A single tryptophan stands out at the binding site of this target, the phosphopantetheine attachment site from Amycolatopsis. Around it lie small hydrophobic side chains and several acidic ones. The binder is a helical minibinder of 92 residues.

Target sequence: MSEKTAVTPAELRAFVVDHVARTTGLPAGEVDPAQPISALGVDSVHAIDLVVACERFLGRPVPDDLLWRALSIDAMVEQLTGGQG

Starting binder: MLKYIKKMKKLIRKAKSEEDLEKARKEFRKIEKEFLKDLKKYIEEAVEKYGSPEIKKILEEVKEGGEPISALELMEYLAKVEEIIKKELENQ

At the start, binder helix 1 runs past the target's I48, V52, E55 and D64. Helix 2 covers target D43 to V45, and helix 4 reaches from target S38 to the tryptophan, W68. All structures and binding outcomes here come from computation, not experiment. Every mutation is in the binder, and each candidate is built on the current lead, the best design so far.

## Candidate 1: L2K, D20G, E27D

L2 rests against target D64, D65 and W68, while D20 and E27 make no lasting contact. Would this candidate beat the starting design?

Result: Most likely, yes; predicted binding improves, and it becomes the current lead. K2 keeps the same neighbors, and binder I5 gains target I48. Lysine plausibly suits two aspartates better than leucine does, though no salt bridge appears and the other mutations may contribute.

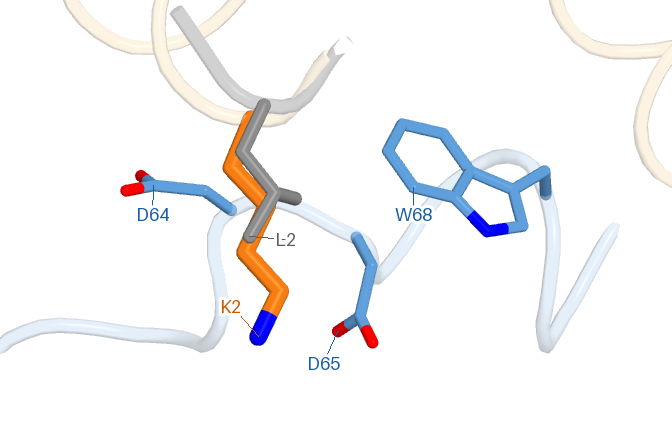
L2K beside target D64, D65 and W68, with the old side chain gray, the new one orange and target residues blue. Only one of the repeated predictions is pictured each time, with dashes for its possible hydrogen bonds; some don't hold up in repeat predictions, and the text doesn't count them.

## Candidate 2: I12F, M75G

I12 sits against target I48, D49 and V52, and M75 against target L67 and W68. Is this pair a gain or a loss for binding?

Result: A large predicted loss. The model cannot place the binder reliably. Phenylalanine may crowd its site, while glycine removes a hydrophobic side chain and may weaken helix 4.

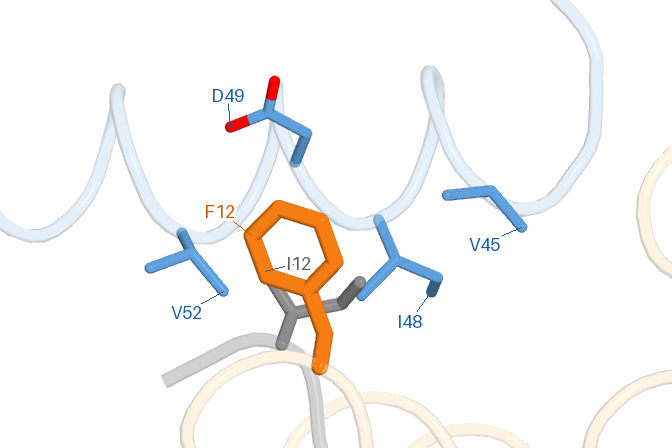
I12F with target V45, I48, D49 and V52.

## Candidate 3: I5Y, K6S, L21T

I5 touches target I48, D64 and W68, K6 lies against target D64, and L21 meets target V45 and D49. Is binding tightened or loosened?

Result: Loosened greatly, by the look of the prediction. No convincing complex emerges. A bulky ring, a lost positive charge or a shorter, more polar side chain could each be responsible.

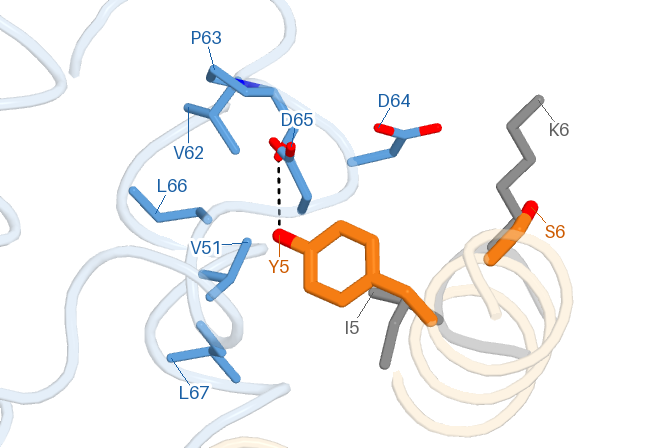
I5Y and K6S with target V51 and the stretch from V62 to L67.

## Candidate 4: I5V, E82N

I5 contacts target I48, D64 and W68, and E82 forms a salt bridge with target R69. Would you keep this candidate or drop it?

Result: Keep it; predicted binding improves, and it becomes the current lead. V5 retains D64 and W68 but leaves I48, and N82 gives up the bridge and just grazes W68. The contacts do not explain the gain, but the bridge seems dispensable.

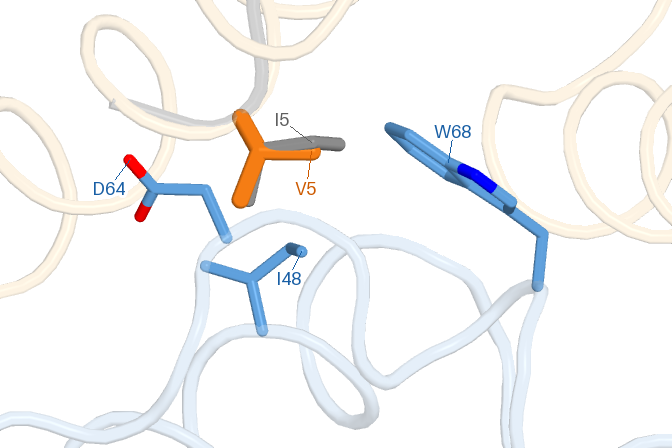
I5V with target I48, D64 and W68.

## Candidate 5: L21K, R25I

L21 lies against target V45 and D49. R25 also covers V45 and forms a salt bridge with target D43. Would this candidate bind better than the current lead?

Result: Probably not; it is predicted to fall far short. Its placement is uncertain. The pair puts a charge beside hydrophobic V45 and removes the partner of D43, either of which could hurt.

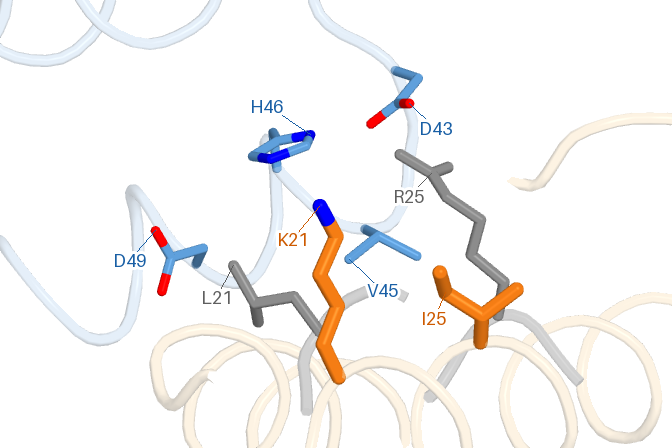
R25I and L21K, laid onto the earlier design's pose, with target D43, V45, H46 and D49.

## Candidate 6: K2S, M8I

K2 contacts target D64, D65 and W68, and M8 leans on target I48. Gain or loss, in your view?

Result: Seemingly a heavy loss in computed binding, with no dependable binding geometry. Serine lacks lysine's reach and charge, and branched isoleucine may fit where flexible methionine sat only poorly.

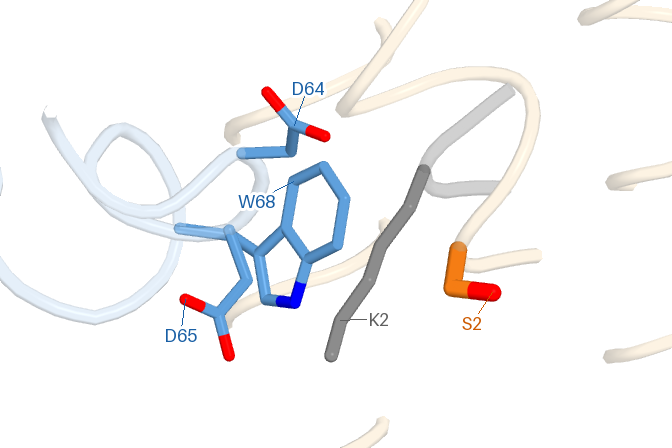
K2S, laid onto the earlier design's pose, with target D64, D65 and W68.

## Candidate 7: I12V, L78Q

I12 meets target I48, D49 and V52, while L78 rests on target W68. Do these mutations tighten or loosen binding?

Result: They loosen it, according to the prediction. Both new residues keep their neighbors, and binder E76 adds target L71, so the contacts give no clear reason. Polar glutamine may be a poorer partner for the tryptophan ring.

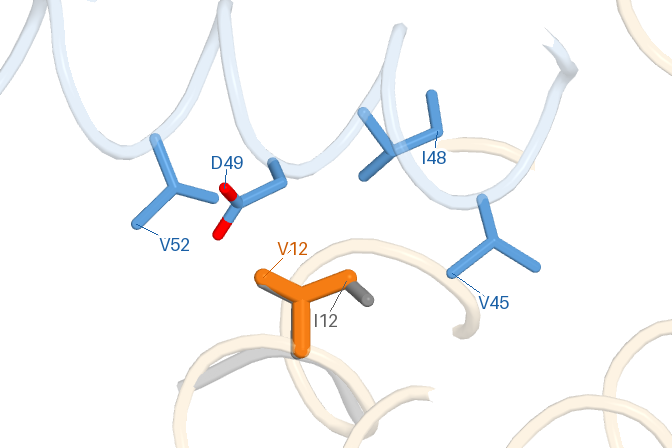
I12V with target V45, I48, D49 and V52.

## Candidate 8: E18L, R25N, E76L

E18 hydrogen-bonds to target H46, and E76 to target S38. R25 pairs with target D43 and covers V45. Keep or drop?

Result: Drop it; predicted binding suffers badly. L18 loses steady contact, N25 only brushes V45, and L76 skims S38 and L71. The salt bridge and both hydrogen bonds vanish together, which probably explains the decline.

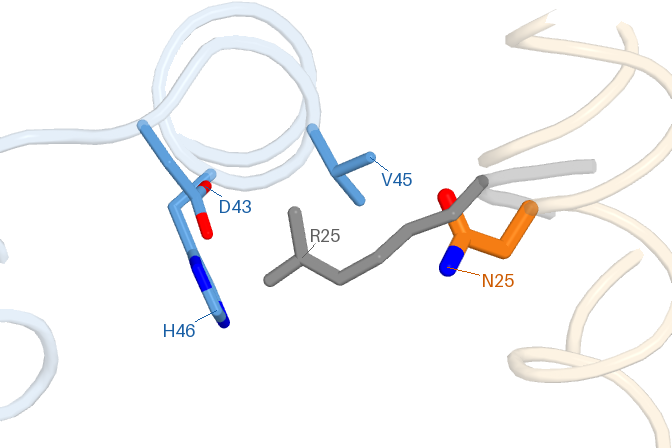
R25N with target D43, V45 and H46.

## Candidate 9: M1L, S70G, L72N

M1 touches target W68, and S70 grazes target S44. L72 nestles among target S38, S44 and A47. If built, would this candidate outdo the current lead?

Result: Probably not; predicted binding is far weaker. L1 hardly reaches W68, and G70 still grazes S44. N72 stays against S44 and hydrogen-bonds to the backbone of target V42 and D43, but leaves S38 and A47. The new bonds may not repay the lost packing.

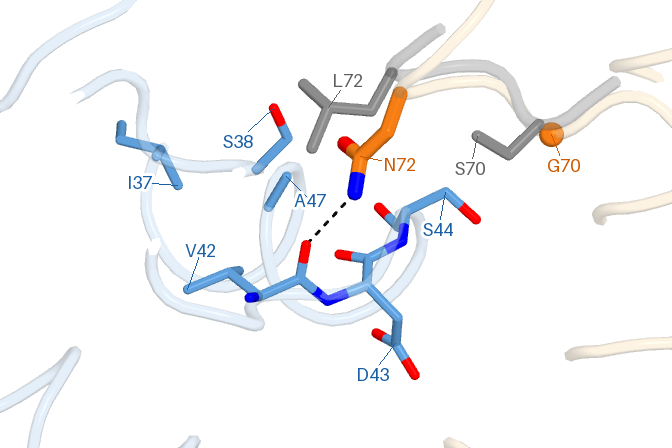
L72N and S70G with target I37, S38, V42, D43, S44 and A47.

## Candidate 10: K6Q, F28I

K6 forms a salt bridge with target D64, and F28 spans target V45 and I48. Would you call this a gain or a loss?

Result: A large loss, as modelled. Q6 offers D64 a hydrogen bond in place of the bridge, and I28 reaches only V45. Binder K2 also loses both aspartates, and K9 its hydrogen bond to the target V62 backbone, suggesting that helix 1 shifts.

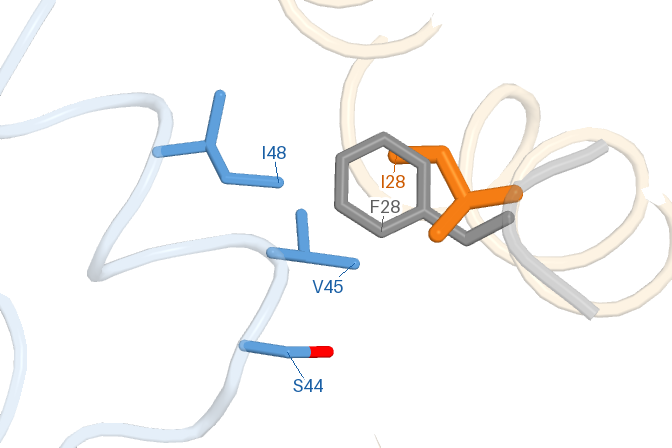
F28I with target S44, V45 and I48.

## Candidate 11: E32Y, A79H

E32 lightly touches target S44, and A79 sits against target W68. Is the binder's hold tightened or loosened?

Result: Much loosened, the prediction suggests. The binder finds no trustworthy position. Both mutations bring in rings, and there may be too little room, particularly where alanine faces the tryptophan.

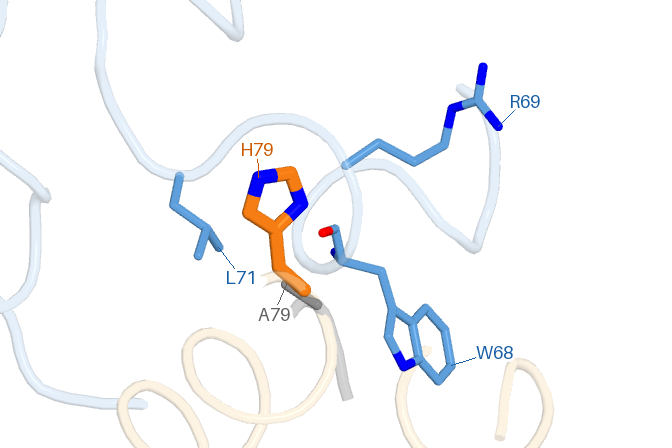
A79H with target W68, R69 and L71.

## Candidate 12: F28I, E76Q

F28 covers target V45 and I48, and E76 hydrogen-bonds to target S38. Is this one to keep or to drop?

Result: Drop it; computed binding falls sharply. I28 again misses I48, Q76 loses S38 and only grazes W68, and binder K2 loses its contacts. Similar damage in both F28I candidates suggests that the ring's reach matters, although neither tests it alone.

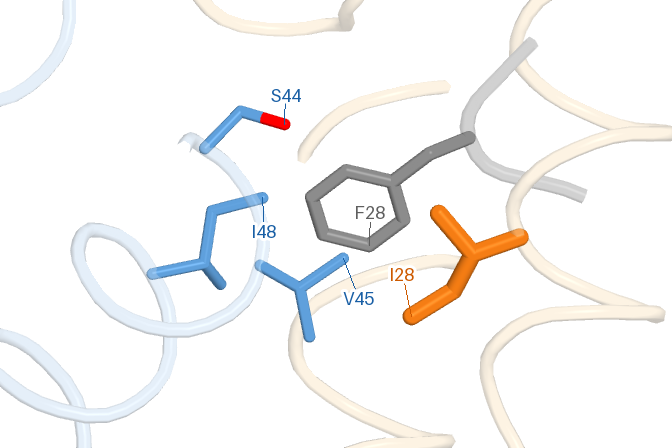
F28I with target S44, V45 and I48.

## Candidate 13: K2I, L78W

K2 lies against target D64, D65 and W68, and L78 also contacts W68. Would this candidate surpass the current lead?

Result: Probably not; it is expected to bind less well. I2 loses D65, while W78 stays on W68. Binder K9 gains packing with D64 and L72 with target L67, but L72 and E76 both lose target S38. The larger ring may nudge helix 4, or the aspartates may miss lysine's charge.

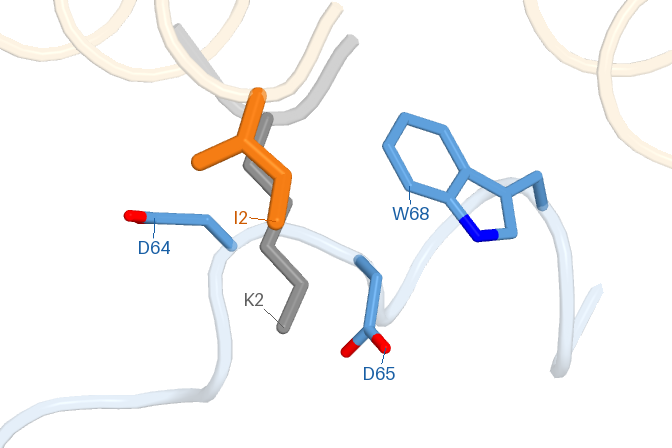
K2I with target D64, D65 and W68.

## Candidate 14: R25E, A79F

R25 bridges to target D43 and touches V45, while A79 faces target W68. Does binding gain or lose?

Result: It is predicted to lose heavily, and the complex cannot be modelled with confidence. Glutamate probably repels D43, and phenylalanine may collide with W68. Either would fit the earlier candidates at these positions.

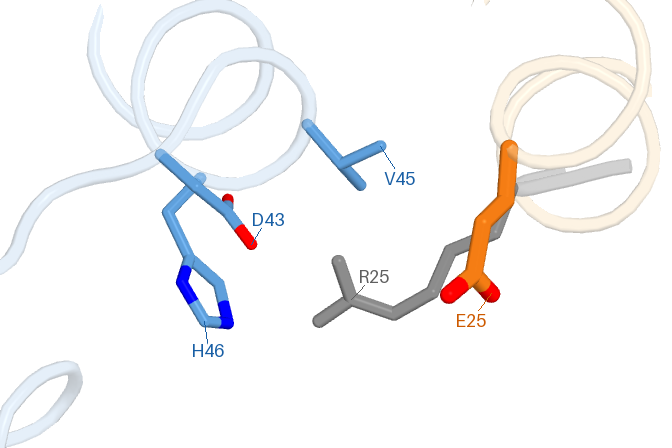
R25E with target D43, V45 and H46.

## Candidate 15: K6R, I12V

K6 makes a salt bridge with target D64, and I12 contacts target I48, D49 and V52. Tighter or looser?

Result: Tighter, by the look of the prediction, and this becomes the current lead. Both residues keep the same contacts, which leaves the gain unexplained, though arginine's broad charged group may engage D64 better. Since I12V appears here too, L78Q is the likelier cause of the decline in candidate 7.

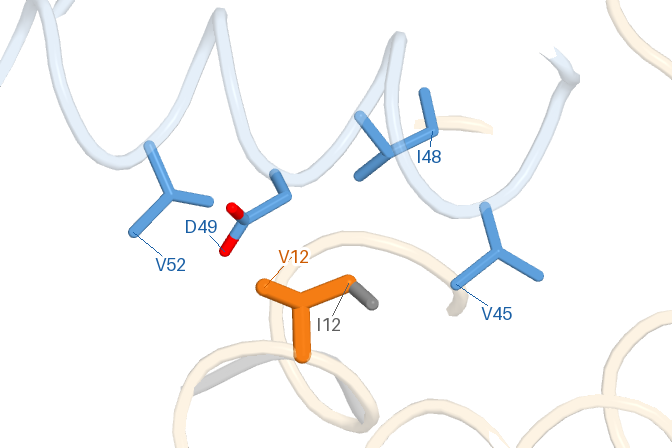
I12V with target V45, I48, D49 and V52.

## Candidate 16: K9A, A71G, M75Q

K9 forms salt bridges with target E55 and D64, hydrogen-bonds to the V62 backbone and lies against V52. A71 grazes target S44, and M75 contacts target L67 and W68. Would you keep these mutations?

Result: Drop them; predicted binding suffers greatly. No reliable arrangement emerges. Alanine cannot supply the polar network of K9, though a more flexible position 71 and a polar position 75 may also contribute.

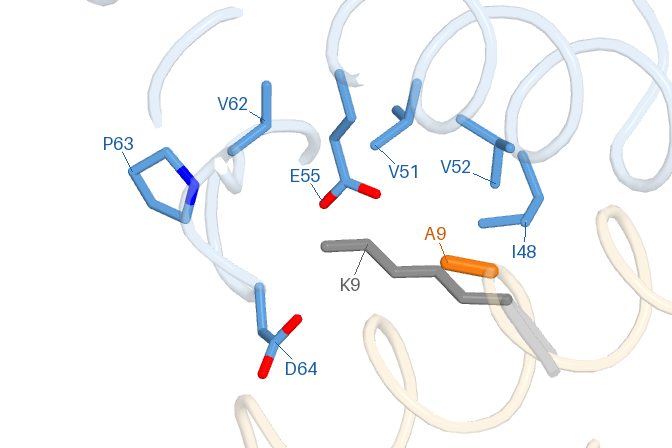
K9A, laid onto the earlier design's pose, with target I48, V51, V52, E55, V62, P63 and D64.

## Candidate 17: E48K, L78Q, E83K

Binder E48 and E83 have no lasting target contact, and L78 rests on target W68. Would this candidate bind more tightly than the current lead?

Result: Probably not; it falls far short in the prediction. Neither lysine settles against the target, Q78 stays on W68, and binder L72 loses target I37. These small contact changes do not explain so large a decline, but L78Q has now accompanied two losses.

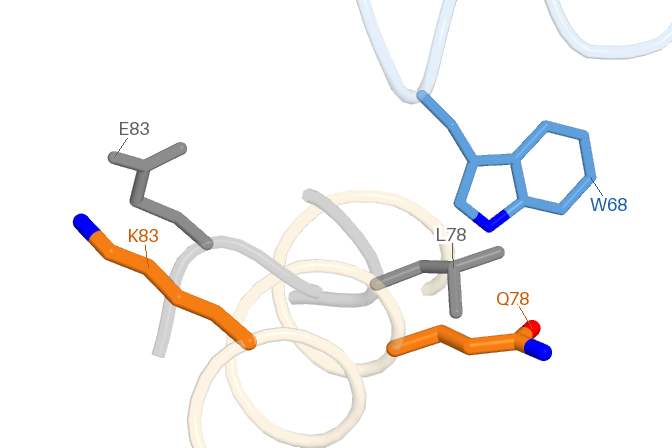
L78Q and E83K with target W68.

## What this target wants

The best design overall is candidate 15, carrying L2K, I5V, K6R, I12V, D20G, E27D and E82N. It is predicted to bind far better than the start, with a confidently modelled interface.

Final binder: MKKYVRKMKKLVRKAKSEEGLEKARKDFRKIEKEFLKDLKKYIEEAVEKYGSPEIKKILEEVKEGGEPISALELMEYLAKVNEIIKKELENQ

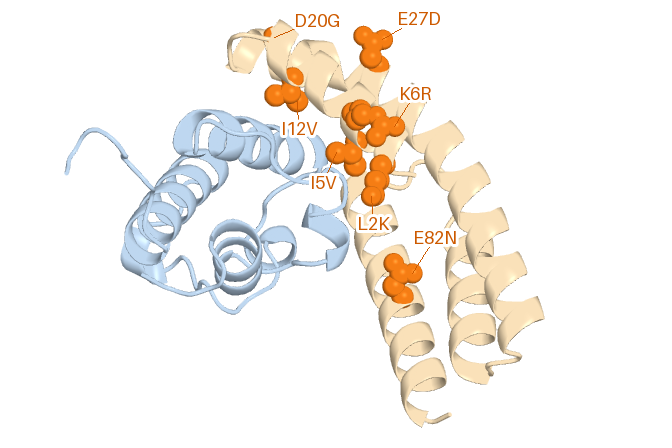
The final complex, with the target pale blue, the binder pale orange and side chains that differ from the start as orange spheres.

Because mutations came in groups, the preferences at individual positions are inferences. The predictions favor long, positive side chains facing the target's acids: binder K2 beside D64 and D65, R6 on D64, K9 between E55 and D64, R13 on E55, and R25 on D43. The R69 salt bridge appears optional.

Over the target's V45, I48 and V52, they favor hydrophobic side chains of fitting size: binder M8, V12, L21 and the ring of F28. Around target W68 they favor binder V5, M75, L78 and a small A79, with L72 settled among target I37, S38, S44 and A47. Binder glutamates 18, 32 and 76 add hydrogen bonds to target H46, S44 and S38.

On these predictions, avoid rings at binder positions 5, 12 and 79, polar replacements at 21, 72, 75 and 78, a shorter side chain at 28, and removing the positive charge at 2, 6, 9 or 25.